# A helical minibinder for a Metamycoplasma YigZ family protein

A lone histidine sits among basic and hydrophobic side chains in the helical site examined here. The target is a YigZ family protein from Metamycoplasma, possibly a single domain of it, and the binder is a 67-residue miniprotein. All structures and binding effects described here come from computation, and none is an experimental finding.

Target: MEIIEIKKSKFLPFIFDIQDKSDVKKIYAYLKKEYPKAAHYVSAYIYRNEKNVLCGGFDNDGEPCGGRHILNILEIKKIENKAIFVVRFFGGIKLGSGGLARAFTKAAALLFKN

Starting binder: NKYADLYRLFYNDFSAADKKELEALIAKLEKAGGKEEEKLQQELYKVIAEAMGYDVDDIEELAKVFA

Co-folded model of the target and the binder:
């Protein structure tokens, strides 16, 4: 799995199939169990509900940023019924909000690399 | 097109001045080809990279996501 590493922080991207927001919550719980030493589990998601309505959102999970750009990628690529998570491990060196936004964006983009 | 998509990715992060410059470049790119497109493309990537704090190579890589 390709990851982003910046100032010793590691950003691990994952993509999952979902049908609704309860699936996003289950994936969050799963990732906390699989990567319990991670600091944050930033996510974005889009799904089409039973009434054929697009629903989506993001969760920064305590980070100041990152989720919006991940959601932007899903929206631009017209992806539905998926959740992206980027799991962050602290490296001990602060990145600032600009650096964090760049790291989350680059990590999510790895999922669509040819 | 990937230029418009790359612009949308950061739309709410750009200053008004950057938006104006980028929109003009994108309009030119819609009609460009060959070496003109290559030059305008590199200019677009440079403006985005400077505005967002990326290396230009990282913007080039991001552009491939939307190609």
């Amino acid at each position: 799995m390709e990851i982003i590493e910046i100032k010793k922080s590691k950003f691990l991207p994952f993509i999952f199939d979902i049908q609704d927001k309860s699936d996003v919550k289950k994936i969050y719980a799963y990732l906390k169990k699989e990567y319990p030493k991670a600091a944050h589990y930033v996510s974005a998601y889009i799904y089409r509900n039973e009434k054929n309505v697009l629903c989506g959102g993001f969760d920064n999970d305590g980070e100041p940023c990152g989720g919006r750009h991940i959601l932007n990628i899903l929206e631009i690529k017209k992806i539905e019924n998926k959740a992206i998570f980027v799991v962050r491990f602290f490296g001990g060196i602060k990145l600032g909000s600009g650096g964090l936004a760049r790291a989350f964006t680059k990590a999510a983009a790895l999922l669509f690399k040819n | 097109n990937k230029y418009a998509d790359l612009y949308r990715l950061f739309y709410n992060d750009f200053s008004a001045a950057d938006k104006k410059e980028l929109e003009a470049l994108i309009a030119k790119l819609e009609k460009a080809g060959g070496k003109e497109e290559e030059k305008l493309q590199q200019e677009l990537y440079k403006v985005i990279a400077e505005a967002m704090g990326y290396d230009v190579d990282d913007i080039e890589e991001l552009a491939k996501v939307f190609a």

At the outset, the binder's first helix lies against target H69, N72 and I76. The end of its third helix and the following loop meet target R102 and K106, while its fourth helix runs past target K106, T105, A109 and F112 to I76 and K77. Each step makes mutations in the binder and is compared with the baseline, the best design so far.

## The isoleucine patch and the histidine

Step 1 makes D5N/R8V/F66L, and the result is predicted to bind more tightly. Binder N5 and V8 rest against target I76 as their predecessors did, but without a charge beside that hydrophobic side chain. Where F66 touched target I76 and K77, L66 touches I73 and I76. Binder L9 also gains contact with target H69 and T105, and the backbone of binder A67 hydrogen-bonds to target K77. A snugger nonpolar fit may explain the gain, though no single mutation can be credited. All three enter the baseline.

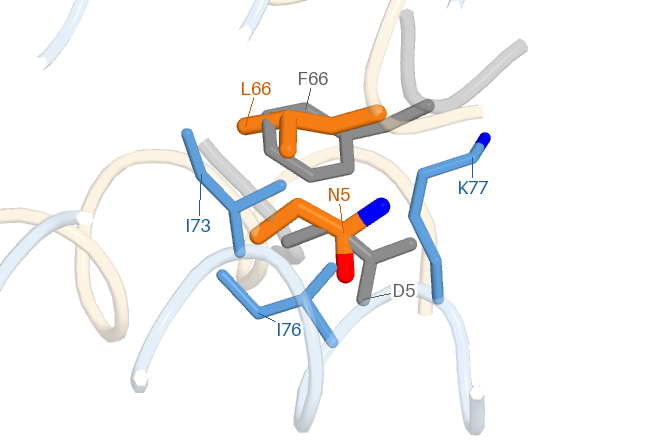
F66L and D5N near target I73, I76 and K77, with old side chains in gray, new ones in orange and target residues in blue. Here and below, any dashes link polar atoms that lie close in one sampled model; only those that persist from model to model count as bonds in the text.

In step 2, D13A/D58Y comes out far behind in the prediction. In the baseline, binder D13 hydrogen-bonds to target H69, and binder D58 forms a salt bridge with target K106. Both carboxylates are now gone, and the variant has no reliable placement on the target. Either loss could be responsible.

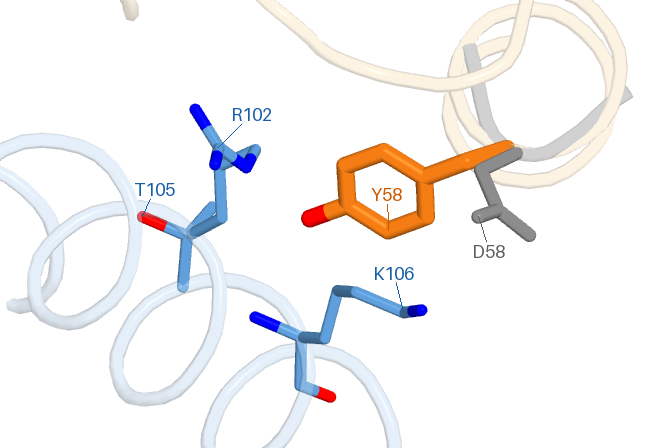
D58Y laid onto the baseline pose, beside target R102, T105 and K106.

## The loop and the contacts on either side

Step 3, Y11H/E21K/Y54W, is expected to be a weaker binder. Binder positions 11 and 21 have no lasting hold on the target before or after. W54 keeps the tyrosine's contacts with target R102 and K106 and adds T105, but the backbone of binder M52 loses its hydrogen bond to R102. The larger ring may nudge the loop out of position.

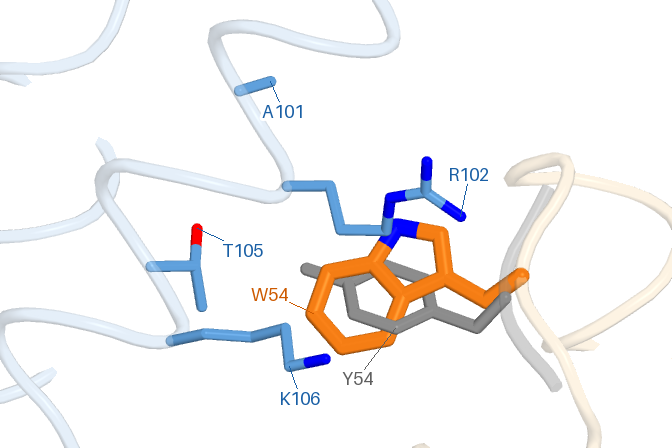
Y54W with target A101, R102, T105 and K106.

With N5D/Y54R/L66F, step 4 is predicted to bind much more weakly. The binder adopts a different pose. Its R54 leaves target R102 and K106 and hydrogen-bonds to the backbone of target E75 and I76, near the like charge of K78. Binder D5 pairs with target K106, and F66 moves to target T105, K106 and A109. Since D5 and F66 suited the original pose in the starting design, suspicion falls on the arginine, which would put a positive charge against a positive patch.

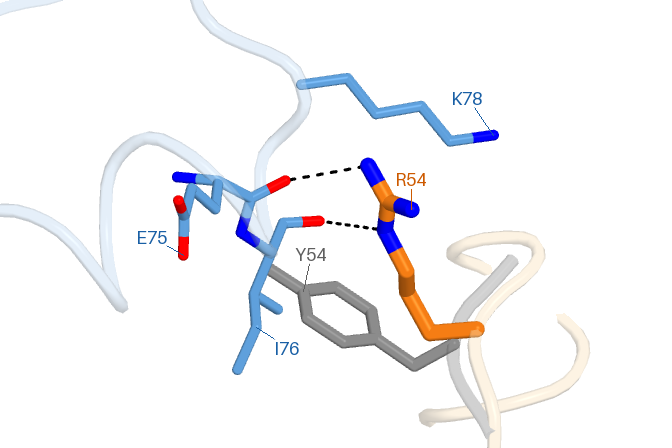
Y54R near target E75, I76 and K78, with the old binder laid onto the new pose.

The prediction puts step 5, D13N/M52Y, far behind, with no dependable pose. Asparagine can still form hydrogen bonds, but it lacks the charge that binder D13 presents to target H69. Binder M52 bonds to target R102 through its backbone, so a tyrosine there would presumably act by altering local packing. The two effects cannot be separated.

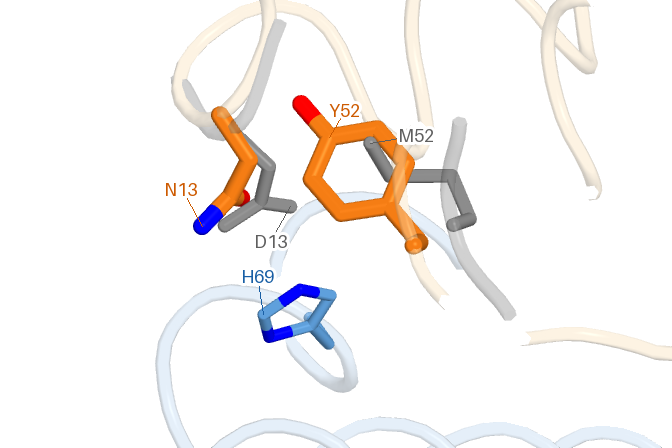
D13N and M52Y, with target H69 drawn.

Step 6 combines L9V/E61D/V65S and is expected to be a far weaker binder. Its position on the target is uncertain. In the baseline, binder L9 touches target H69 and T105 and bonds through its backbone to N72, V65 lies against target A109 and F112, and E61 only grazes target K113. Valine's shorter reach and serine's polarity could each spoil a nonpolar contact.

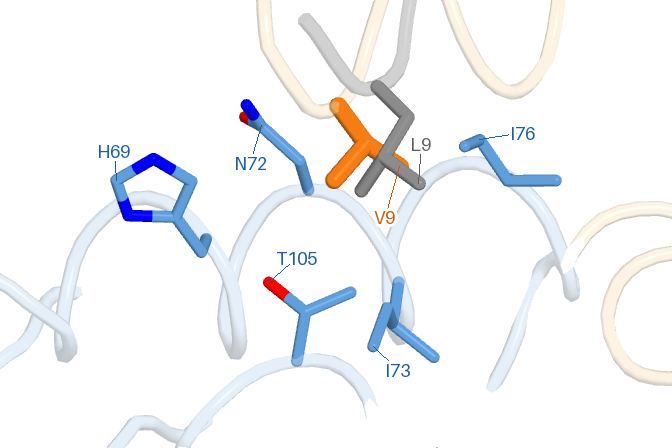
L9V among target H69, N72, I73, I76 and T105.

N5D/Y54W/D58F, in step 7, is predicted to bind much more weakly. Binder D5 stays on target I76, while W54 shifts toward target A101, still touching R102, and bonds to the backbone of G98. F58 lies against target R102 and K106 but cannot form the salt bridge. Binder M52 and G53 lose their backbone bonds to R102, and L9 loses target T105. Binder F10 picks up T105 and D55 pairs with R102, but these new contacts apparently do not compensate.

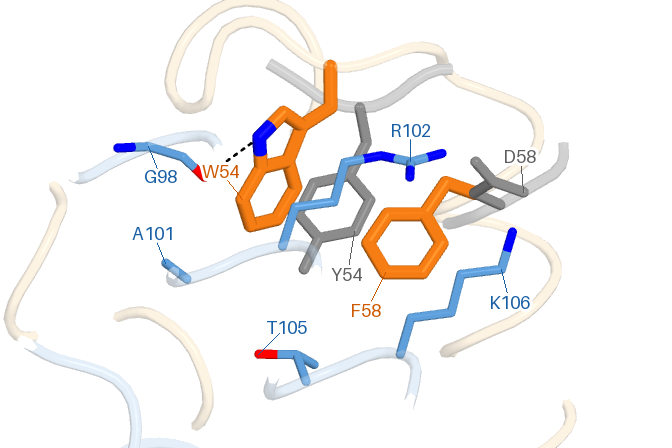
Y54W and D58F with target G98, A101, R102, T105 and K106.

Step 8 tries D13E/E61N, which comes out far behind in the prediction and yields no trustworthy pose. Glutamate retains the charge of binder D13 but extends it by one carbon. As binder E61 only brushes target K113, the likelier cause is that the hydrogen bond to target H69 needs aspartate's exact reach, although the pair does not prove it.

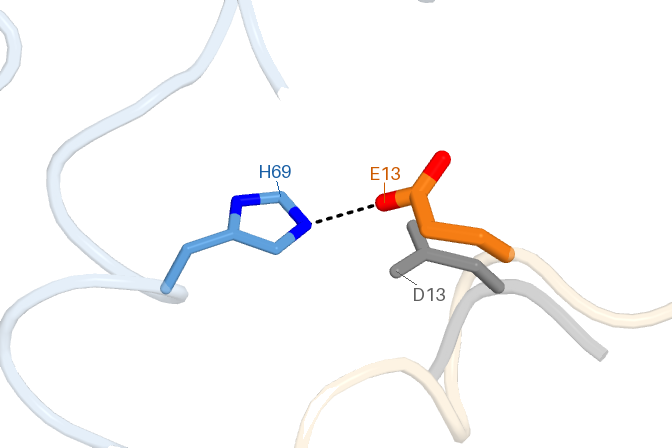
D13E beside target H69.

## The fourth helix and its neighbors

In step 9, V8A/L66K is expected to be a much weaker binder. The pose changes, and binder A8 lacks the contact that V8 made with target I76. K66 leaves target I73 and I76 for a salt bridge with target E75, close to the like charge of R68. Trimming one nonpolar side chain and charging another plausibly leaves too little to cover the isoleucines.

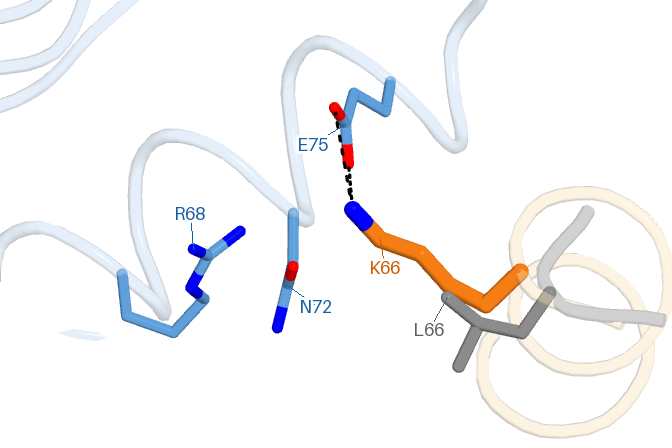
L66K near target R68, N72 and E75, with the old binder laid onto the new pose.

Step 10, A27K/V65A, is predicted to bind about as tightly as the baseline, which stays in place. Binder position 27 has no persistent target contact in either form. A65 preserves the valine's contacts with target A109 and F112, along with its backbone hydrogen bond to K77. A small nonpolar side chain seems sufficient here.

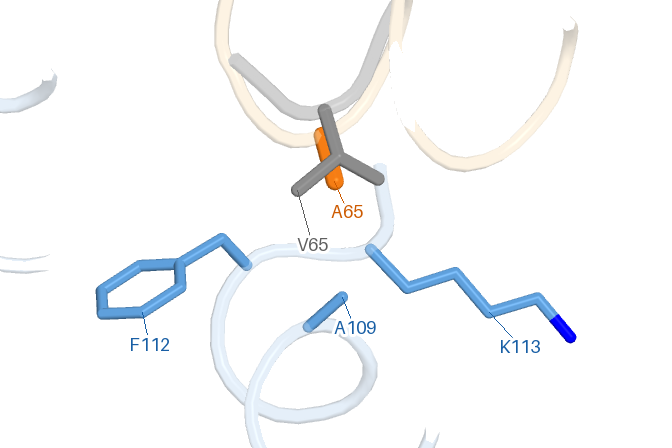
V65A with target A109, F112 and K113.

For step 11, M52R/G53F/V65K, much weaker binding is predicted, and no clear pose emerges. Binder M52 and G53 normally offer their backbones to target R102. Arginine brings a like charge to that region, and phenylalanine restricts a loop shape that may depend on glycine. Lysine at binder position 65 also puts a charge against nonpolar target A109 and F112. Any of these could do the damage.

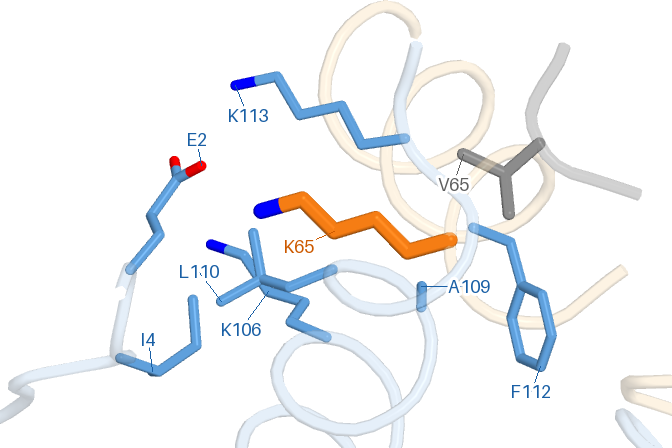
V65K laid onto the baseline pose, near target residues including K106, A109, F112 and K113.

Step 12 brings D13N/Y54E/D58Y and falls far behind in the prediction. The variant cannot be placed with confidence. It gives up the carboxylate facing target H69, the ring against target R102 and K106, and the acid that paired with K106. Binder E54 might seem a good match for those basic residues, but it does not rescue this combination.

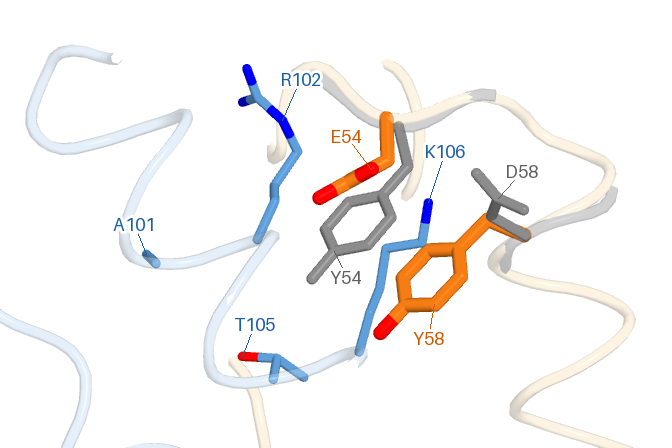
D58Y and Y54E laid onto the baseline pose, with target A101, R102, T105 and K106.

The L9M/V65W variant of step 13 is expected to be a far weaker binder, again without a settled pose. Both replacements are hydrophobic, so shape is the likely issue. Tryptophan may be too large for the space by target A109 and F112, where valine and alanine fit. Flexible methionine may also fill the gap between target H69 and T105 less well than binder L9.

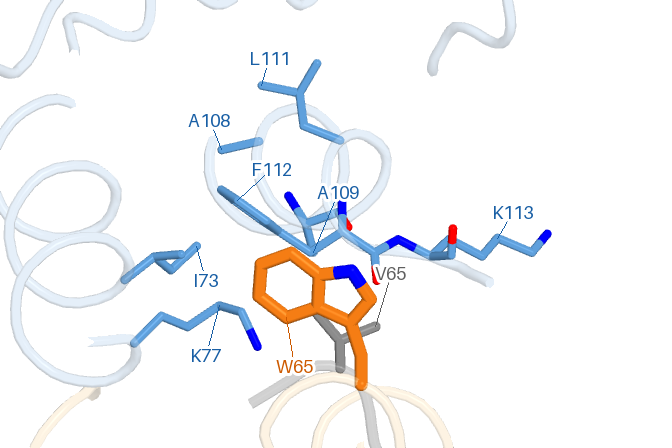
V65W laid onto the baseline pose, among target residues including I73, K77, A109 and F112.

## The rim and the basic patch

Step 14, N12Y/Y54W, is predicted to bind more weakly. Binder Y12 makes fuller contact with target R68, which N12 only skimmed. W54 touches target R102 and T105 but not K106, binder L9 loses T105, and the M52 backbone loses R102. That hydrogen bond has disappeared in each variant carrying Y54W, which suggests that tryptophan unsettles the loop.

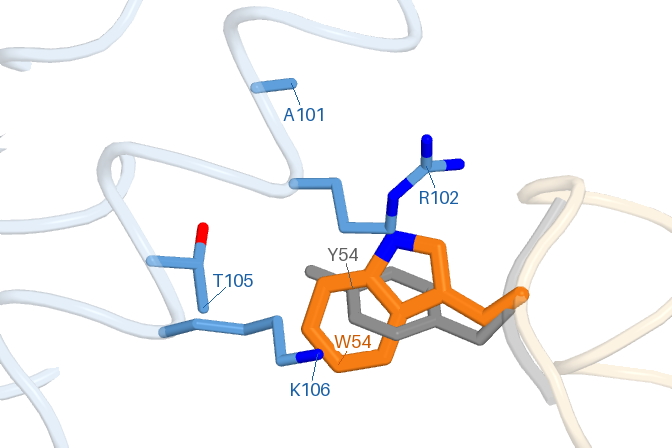
Y54W beside target A101, R102, T105 and K106.

E61D/L66I leaves step 15 far behind in the prediction, with no credible pose. Binder E61 has only a glancing contact with target K113, whereas L66 sits against target I73 and I76. Isoleucine matches leucine in size but branches closer to the backbone, which may suit neither the helix end nor this patch. The baseline contacts alone do not explain so large a drop.

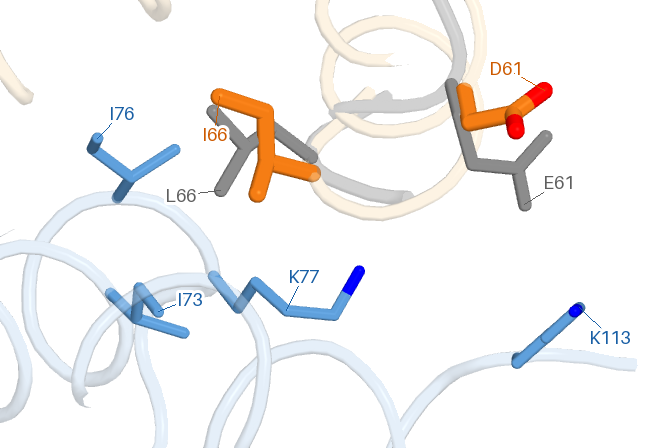
L66I and E61D with target I73, I76, K77 and K113.

Step 16 introduces N5D/E61K, and much weaker binding is expected. No firm pose is found. Aspartate returns a charge to the binder position beside target I76, while K61 could be repelled by target K113 and other lysines nearby. The starting design held its pose with D5, so the charge reversal may contribute, but neither mutation is tested alone.

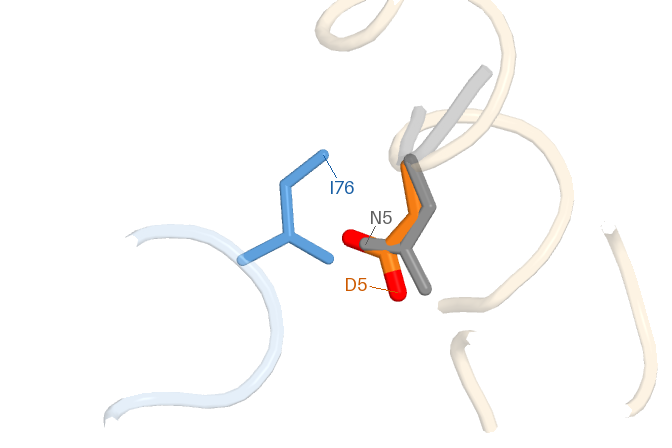
N5D beside target I76.

In step 17, D58E/E61D comes out ahead in the prediction. Binder E58 keeps the salt bridge with target K106, and D61 drops the faint contact with target K113. The longer acid may meet the lysine at a better angle, although the contacts show no clear cause and the credit belongs to the pair. Both mutations join the baseline. That E61D is tolerated here also points toward its partner mutations as the trouble in steps 6 and 15.

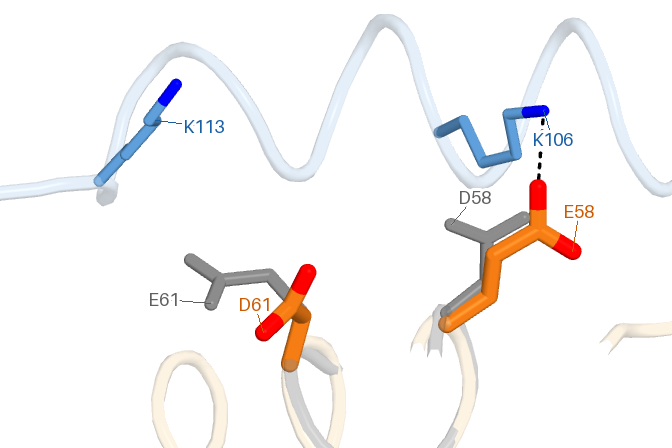
D58E and E61D with target K106 and K113.

Step 18, D13E/G53I, is predicted to bind far more weakly than this updated baseline, and its placement is unresolved. The longer acid may again miss the hydrogen bond to target H69. Replacing binder G53 with a bulky, branched residue could also distort the backbone that bonds to target R102.

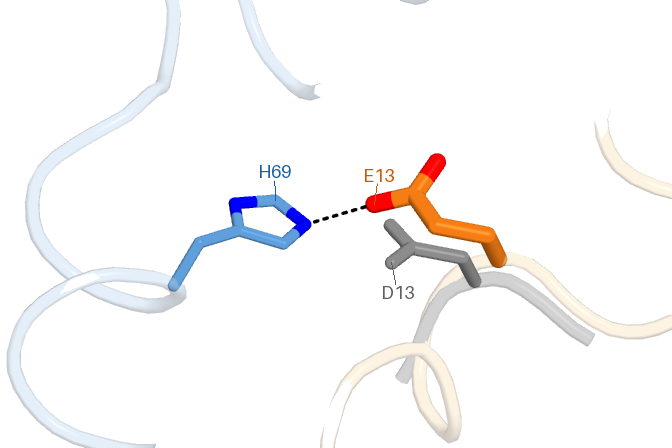
D13E with target H69.

## The interface as a whole

The best design is the one from step 17, carrying D5N/R8V/D58E/E61D/F66L. It is predicted to bind much more tightly than the starting design, and its modelled interface is well defined.

Final binder: NKYANLYVLFYNDFSAADKKELEALIAKLEKAGGKEEEKLQQELYKVIAEAMGYDVDEIEDLAKVLA

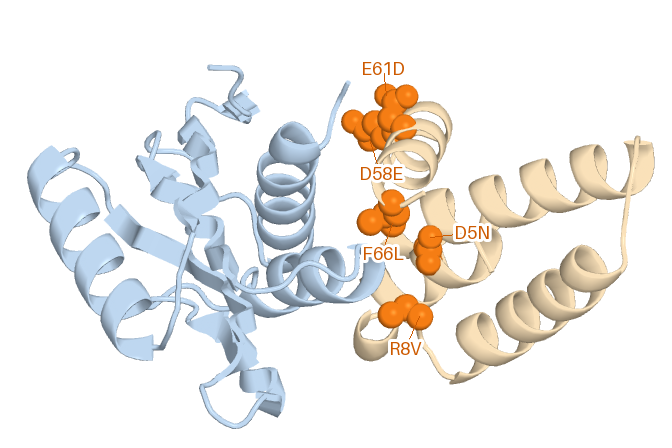
The whole final complex, with the target in pale blue, the binder in pale orange and side chains that differ from the start as orange spheres.

Around target I73 and I76, the predictions favor uncharged binder side chains: asparagine at position 5, valine at 8 and leucine at 66. Beside target H69 they favor keeping binder L9, which also reaches T105, and D13. Every variant that replaces D13 comes out far behind in the prediction, though each carries other mutations too. Binder F10 and L62 add nonpolar contact with target H69 and T105 respectively, but are never varied.

At target R102 and K106, the predictions favor an undisturbed binder loop of M52, G53 and Y54, with its backbone bonded to the arginine. They also favor an acid at binder position 58 for the lysine, best as E58 together with D61. Facing target A109, binder position 65 suits a small nonpolar residue, either valine or alanine.

The changes to avoid, judging from these combined mutations, are tryptophan at binder position 54, aromatic rings at 58, bulk at 53, large or polar side chains at 65, and new positive charges facing this already basic site. Extra contacts seem to offer little when they displace the hydrogen bonds and the salt bridge already in place.